# Recognizing a greasy helix and its charged rim on a nematode fatty acid-binding protein

A site that combines exposed hydrophobic side chains with charged ones poses two problems. A binder must shield the greasy surface from water while leaving the charges solvated or paired. The fatty acid-binding protein homolog from Ascaridoidea has such a site, approached here by a helical minibinder of 76 residues.

Target sequence: MRCLVALILTVLIVTPEVEAKTLPDKFLGTFKLERDENFDEYLKARGYGWIMRQVIKLAGVTKKFRNAASGKPDRYDMENLTTKKDTHHKDWALGEEFQDEALDSTQHKITFDLKDPNTLTETHIKVDDPTDVETYEYRRDGDYLVMKMSWKGVSTSRYYKKQ

Starting binder: SKAEQEVLADAERLLAELREEVKGKNDLQAFELVSKNANRAAAYIARIKAAGDNGDGVDEVTKSFIQNLFEIMVTA

Target residues W50, I51, M52, V55 and L58 form a hydrophobic ridge along a helix, with K84, K85 and S105 at a polar rim nearby. The binder faces them with helices 2 and 3. All structures and effects described here are computed predictions, not measurements. Each mutant is made by swapping binder residues in the best design so far and is compared with that design.

## L28H+A38Y+T62I+M73L

Binder L28 grazes the polar rim, and A38, also in helix 2, rests on target I51 and M52. In helix 3, T62 meets target W50, and M73 meets target V55 and K84. This combination is likely to be highly detrimental to binding. No reliable bound arrangement emerges. Tyrosine may crowd the ridge, but the four effects cannot be separated.

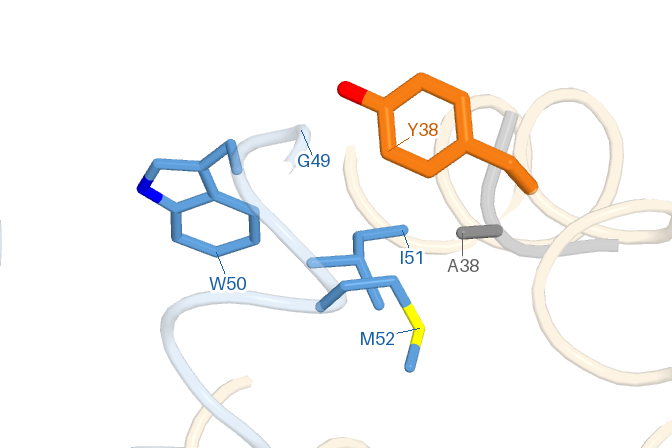
A38Y beside target G49, W50, I51 and M52, with the old side chain gray, the new one orange and target residues blue. The close-ups each come from a single predicted structure, whose polar contacts are dashed; the description keeps to bonds found in a majority of the models.

## I66L+Q67V

In helix 3, I66 lies against target I51, Q54 and V55, while Q67 brushes target L58. The pair makes the predicted interaction much weaker, and the binder cannot be placed with confidence. Leucine's different branching may fit poorly, or valine may destabilize the helix.

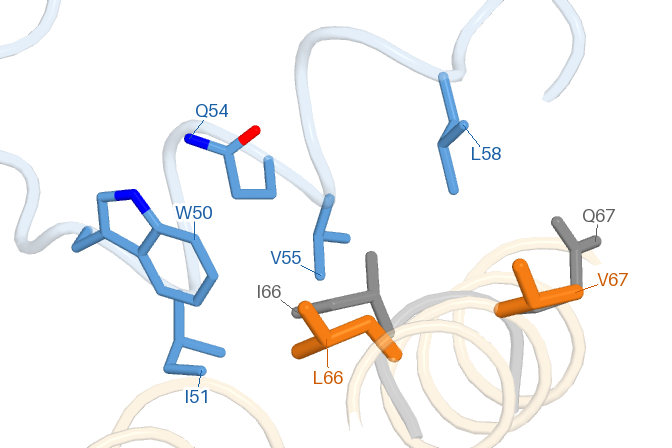
I66L+Q67V laid onto the earlier design's pose, near target I51, Q54, V55 and L58.

## L8Q+S35E

L8, in helix 1, has no lasting target contact, while S35, in helix 2, touches target M52. Per the model, these swaps probably boost affinity greatly, and both are carried forward.

Q8 stays out of the interface, but E35 reaches target Y48 as well as M52, and binder A42 gains contact with target W50 and I51. Glutamate's methylenes can cover hydrophobic surface while its charge stays in water. That makes S35E the more plausible contributor, although it is not tested alone.

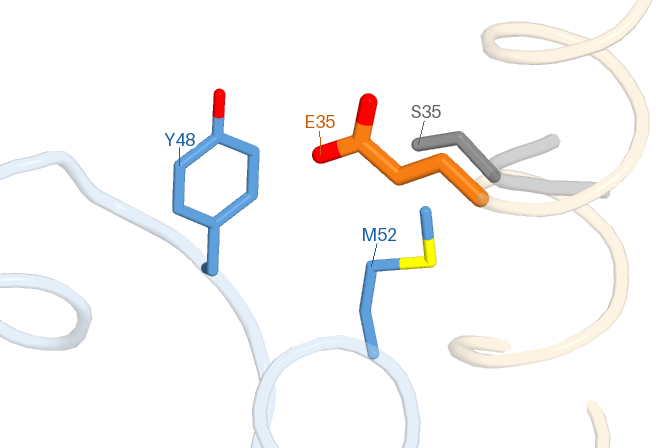
S35E with target Y48 and M52.

## N39D

N39, in helix 2, only skims target G49. The model says this swap greatly weakens the interface.

D39 holds no steady contact. Binder E35, A38 and A42 lose target Y48, M52 and W50 respectively, despite gains elsewhere at target I51 and S105. Aspartate is about the size of asparagine, so the likely cost is its charge, placed near the greasy ridge and one turn from binder E35.

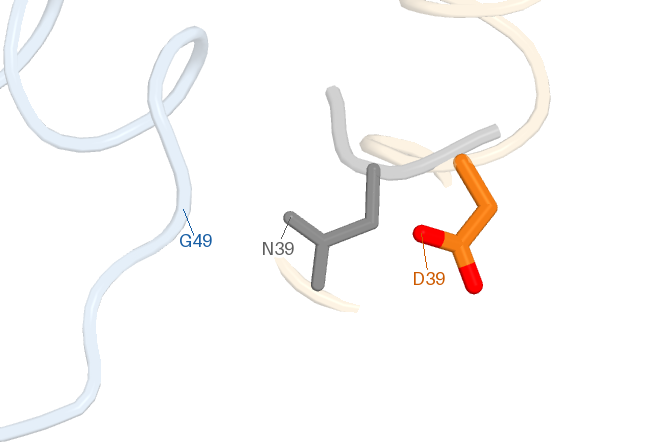
N39D beside target G49.

## T62I

T62, in helix 3, sits against target W50. The swap is predicted to benefit binding and joins the best design so far. I62 touches the same tryptophan, and replacing a hydroxyl with hydrocarbon probably suits the indole ring better while preserving the branched shape.

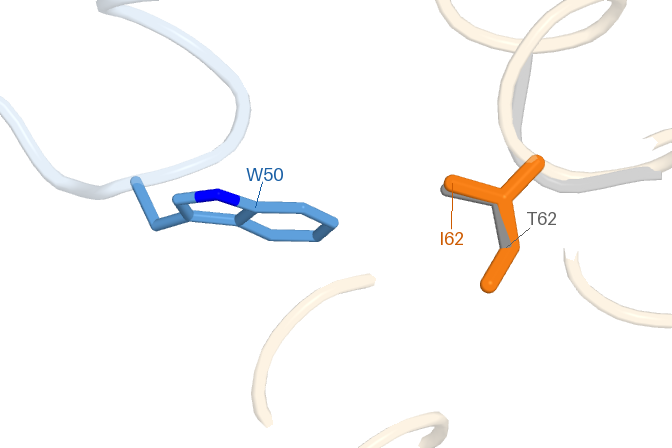
T62I beside target W50.

## F31L+A41D+F70V+V74F

In helix 2, F31 contacts target Y48, M52, I56 and K84, and A41 grazes target I51. In helix 3, F70 spans target V55, L58, A59 and T83, and V74 meets target T83 and K84. Together the swaps make the computed interaction far weaker, leaving no dependable pose. Shrinking both phenylalanines could leave gaps, although the new charge or the bulk at 74 may also matter.

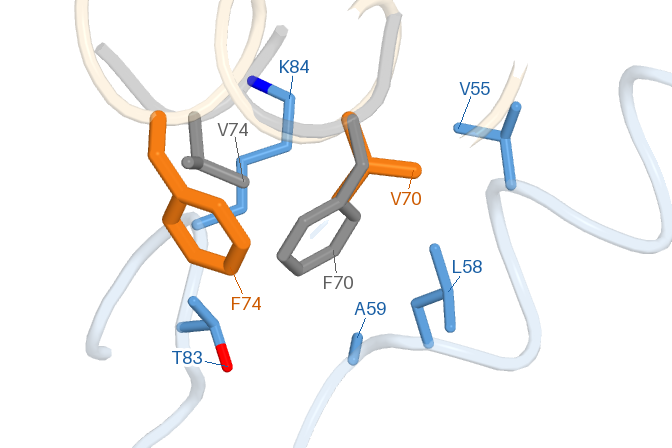
F70V+V74F overlaid on the earlier pose, with target V55, L58, A59, T83 and K84.

## A41L

A41, in helix 2, just reaches target I51. According to the model, leucine here probably lowers affinity sharply. The bound geometry is uncertain, so contacts cannot explain why a hydrophobic addition beside a hydrophobic partner fares so poorly in this background.

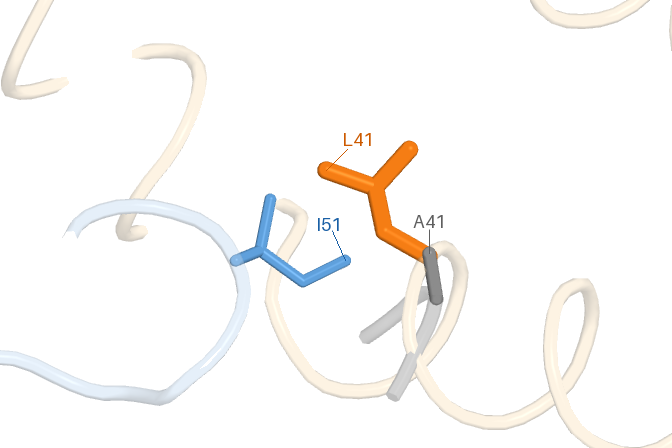
A41L beside target I51.

## Q29E+M73L

Q29, in helix 2, has no steady partner, while M73, in helix 3, touches target V55 and K84. The model says the pair leaves interface strength about the same, and neither swap is kept.

L73 makes a backbone hydrogen bond to target K84, and binder D27 trades its own backbone bond to that lysine for a salt bridge. Binder F31 loses target I56 and K84. These gains and losses may cancel.

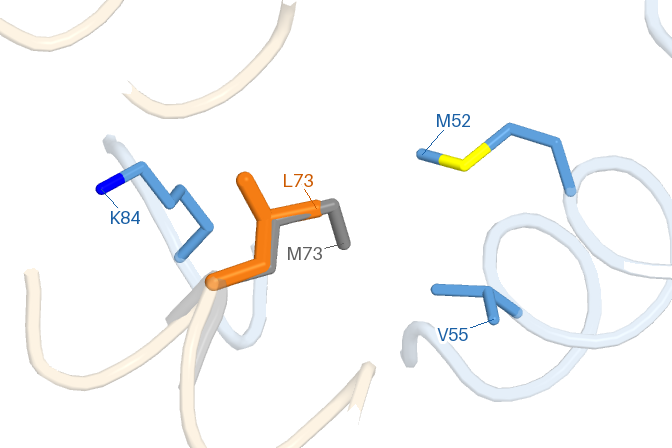
M73L with target M52, V55 and K84.

## A30V+N37T+A41L+M73Y

A30 and N37, in helix 2, make no lasting target contact. A41 brushes target I51, and M73 lies on target V55 and K84. The combination is expected to be beneficial for binding, and all four swaps are carried forward.

V30 and T37 remain out of contact. L41 now presses on target I51, as does binder F65. Y73 lies against target K84 and makes a backbone hydrogen bond to it. Binder D27 exchanges its backbone bond to that lysine for packing and a salt bridge, while F31 loses touch with it. Since A41L alone is strongly unfavorable, its companions may adjust the helices to accommodate it, but no single swap can take the credit.

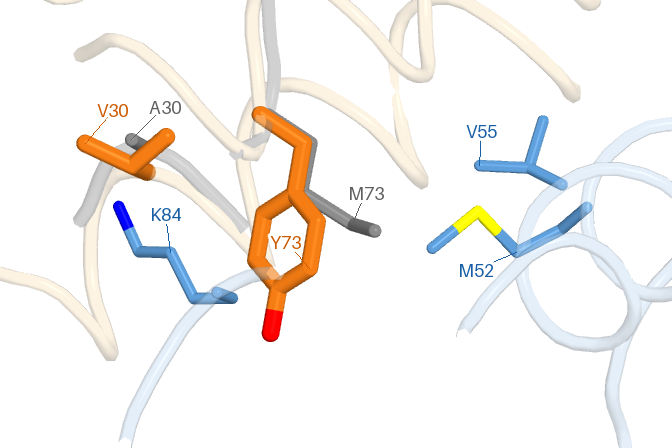
M73Y+A30V with target M52, V55 and K84.

## I66W

I66, in helix 3, now rests on target Q54 and V55. Tryptophan makes the modelled interaction much weaker. No convincing complex forms, probably because the large indole cannot fit where this helix meets the ridge.

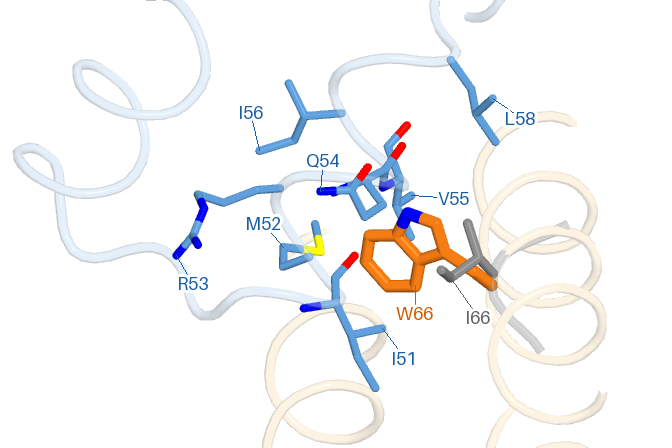
I66W laid onto the earlier pose, along the target helix from I51 to L58.

## R47K+Q67E

R47, in helix 2, has no steady target contact, and Q67, in helix 3, skims target L58. Per the model, the pair probably does not alter affinity, and it is not retained. E67 touches target L58 just as lightly, while binder F31 loses target I56. Both swapped positions presumably remain exposed enough to accept similar polar residues.

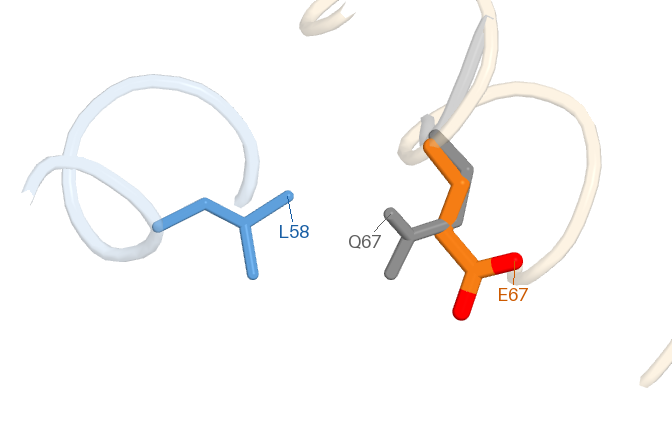
Q67E beside target L58.

## Q29E

Q29 sits in helix 2 without a regular target partner. The model says glutamate leaves the interface intact, with no clear gain, so glutamine stays. E29 also finds no partner, and its charge probably remains in water.

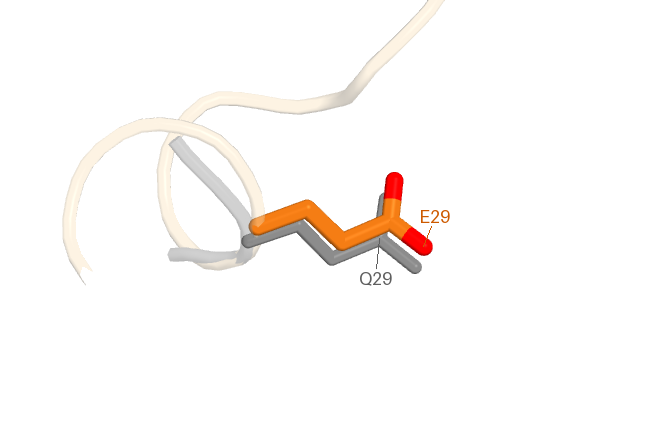
Q29E, with no target residue close enough to be drawn.

## F31I+L41A+L69E+F70N

In helix 2, F31 covers target Y48, M52 and I56, and L41 covers target I51. In helix 3, L69 and F70 share target V55, with F70 extending to target L58, A59 and T83. This mutant is likely to be severely detrimental to binding. It has no trustworthy pose, plausibly because it removes hydrophobic bulk and brings polar groups against the ridge.

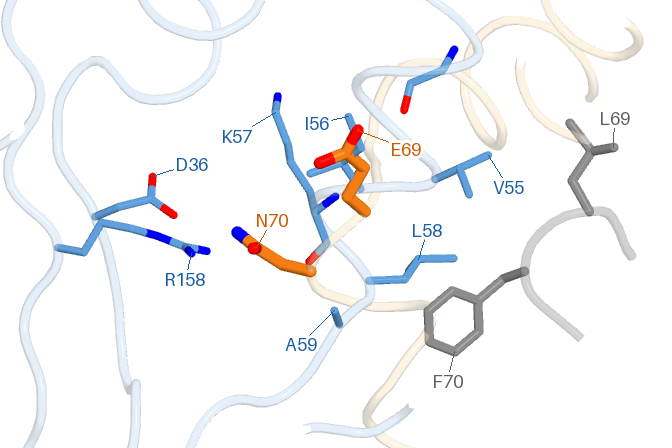
F70N+L69E overlaid on the earlier pose, near target residues including V55, I56, L58 and A59.

## F31W+V34F+I66V+F70V

F31 and V34 share target M52 from helix 2, while I66 and F70 share target V55 from helix 3. The swaps make the predicted interaction far weaker, and the binder's placement becomes uncertain. Enlarging side chains on one helix while trimming the other may spoil their joint fit.

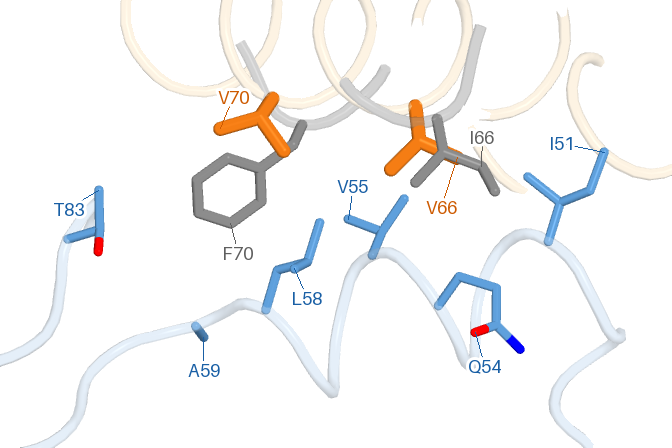
I66V+F70V with target I51, Q54, V55, L58, A59 and T83.

## L28S+V34Y+A38M+F65W

In helix 2, L28 grazes target D104 and T106, V34 touches target M52, and A38 touches target I51 and M52. F65, in helix 3, also meets target I51. By the model's account, the set probably lowers affinity steeply.

Y34 and M38 keep their partners, but S28 and W65 hold none. Binder I45 and I66 gain target I51, whereas D27 loses its packing and salt bridge with target K84, and F31 loses target Y48. Extra bulk over the ridge may lever the binder away from the rim.

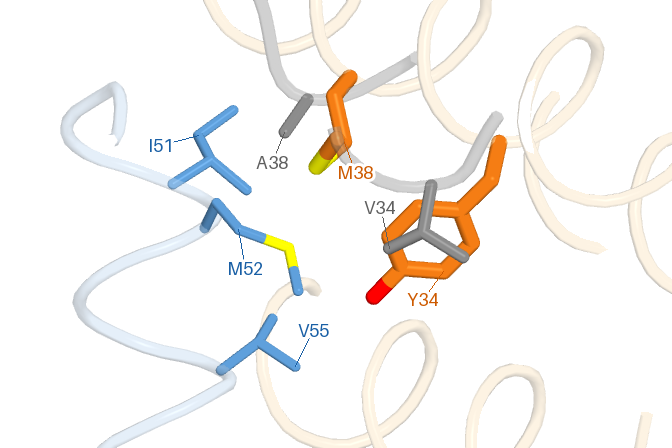
A38M+V34Y with target I51, M52 and V55.

## D27L+F70L

D27, in helix 2, forms salt bridges with target K84 and K85 and a hydrogen bond with target S105. F70, in helix 3, spans target V55, L58, A59 and T83. The model says the pair weakens the interface drastically.

L27 touches the same rim residues but cannot make those polar bonds. L70 retains only target L58, and binder V74 loses target K84. Lost charge pairing and reduced coverage could each account for the decline.

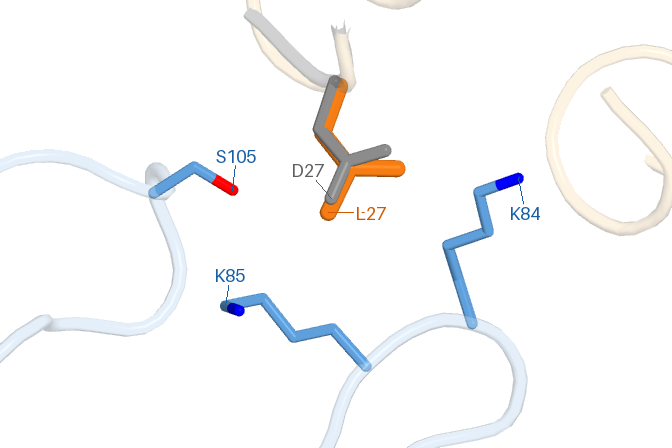
D27L with target K84, K85 and S105.

## I66T

I66 contacts target Q54 and V55 from helix 3. Threonine makes the predicted interaction neither stronger nor weaker, so isoleucine remains.

T66 keeps both partners, though binder F31 loses target I56. A compact side chain branched at the beta carbon may matter more here than hydrophobicity. That fits the poor results with tryptophan and leucine, although leucine comes with a second swap. Valine has the same branching, but appears only with three other swaps that could explain that mutant's decline.

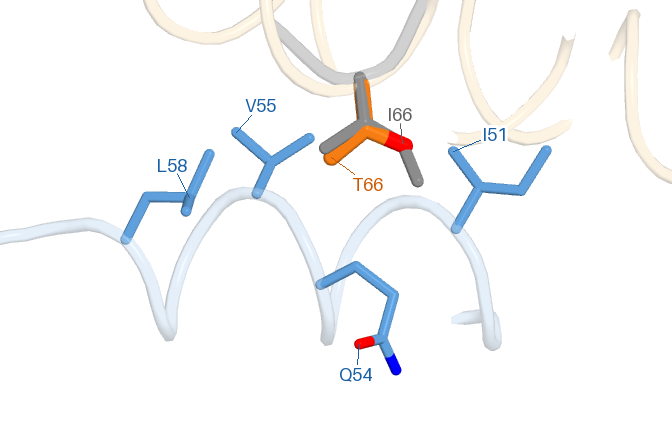
I66T with target I51, Q54, V55 and L58.

## L8Q+A30V+S35E+N37T+A41L+T62I+M73Y

The best design overall is the one completed by A30V+N37T+A41L+M73Y, on top of L8Q+S35E and T62I. It is predicted to bind far better than the starting binder, and its interface is modelled with confidence.

Final binder: SKAEQEVQADAERLLAELREEVKGKNDLQVFELVEKTANRLAAYIARIKAAGDNGDGVDEVIKSFIQNLFEIYVTA

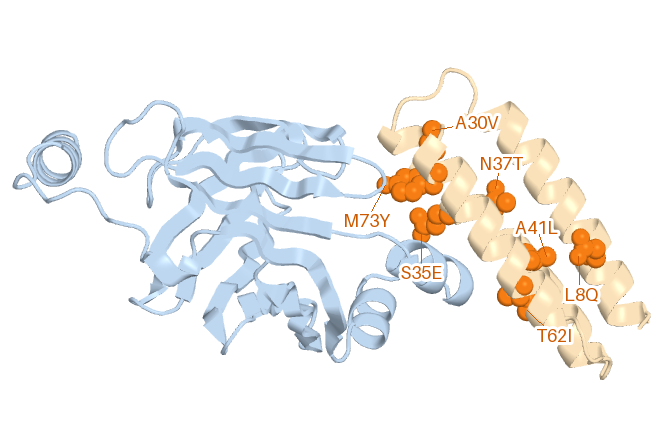
The final complex, with the target pale blue, the binder pale orange and side chains that differ from the start as orange spheres.

## What this target wants from a binder

The predictions favor a close hydrophobic cover over the ridge. Binder F31 and F70 provide broad aromatic contacts, V34 and A38 fit compactly against target M52, and L69 covers target V55. Isoleucine is preferred to threonine at binder position 62, where it joins A42 and I45 around target W50. Position 66 accepts either isoleucine or threonine. Binder L41 and F65 cover target I51, but leucine at 41 is favored only alongside its companion swaps.

At the edges, the favored design has side chains with polar ends. Binder D27 pairs with target K84, K85 and S105, Y73 joins V74 against target K84, and E35 stretches across target Y48 and M52.

The predictions argue most directly against aspartate at binder position 39 and tryptophan at 66. With less certainty, because the swaps come in groups, they also discourage enlarging positions 34 and 38, making 69 charged, removing the charge at 27, and replacing the phenylalanines at 31 and 70.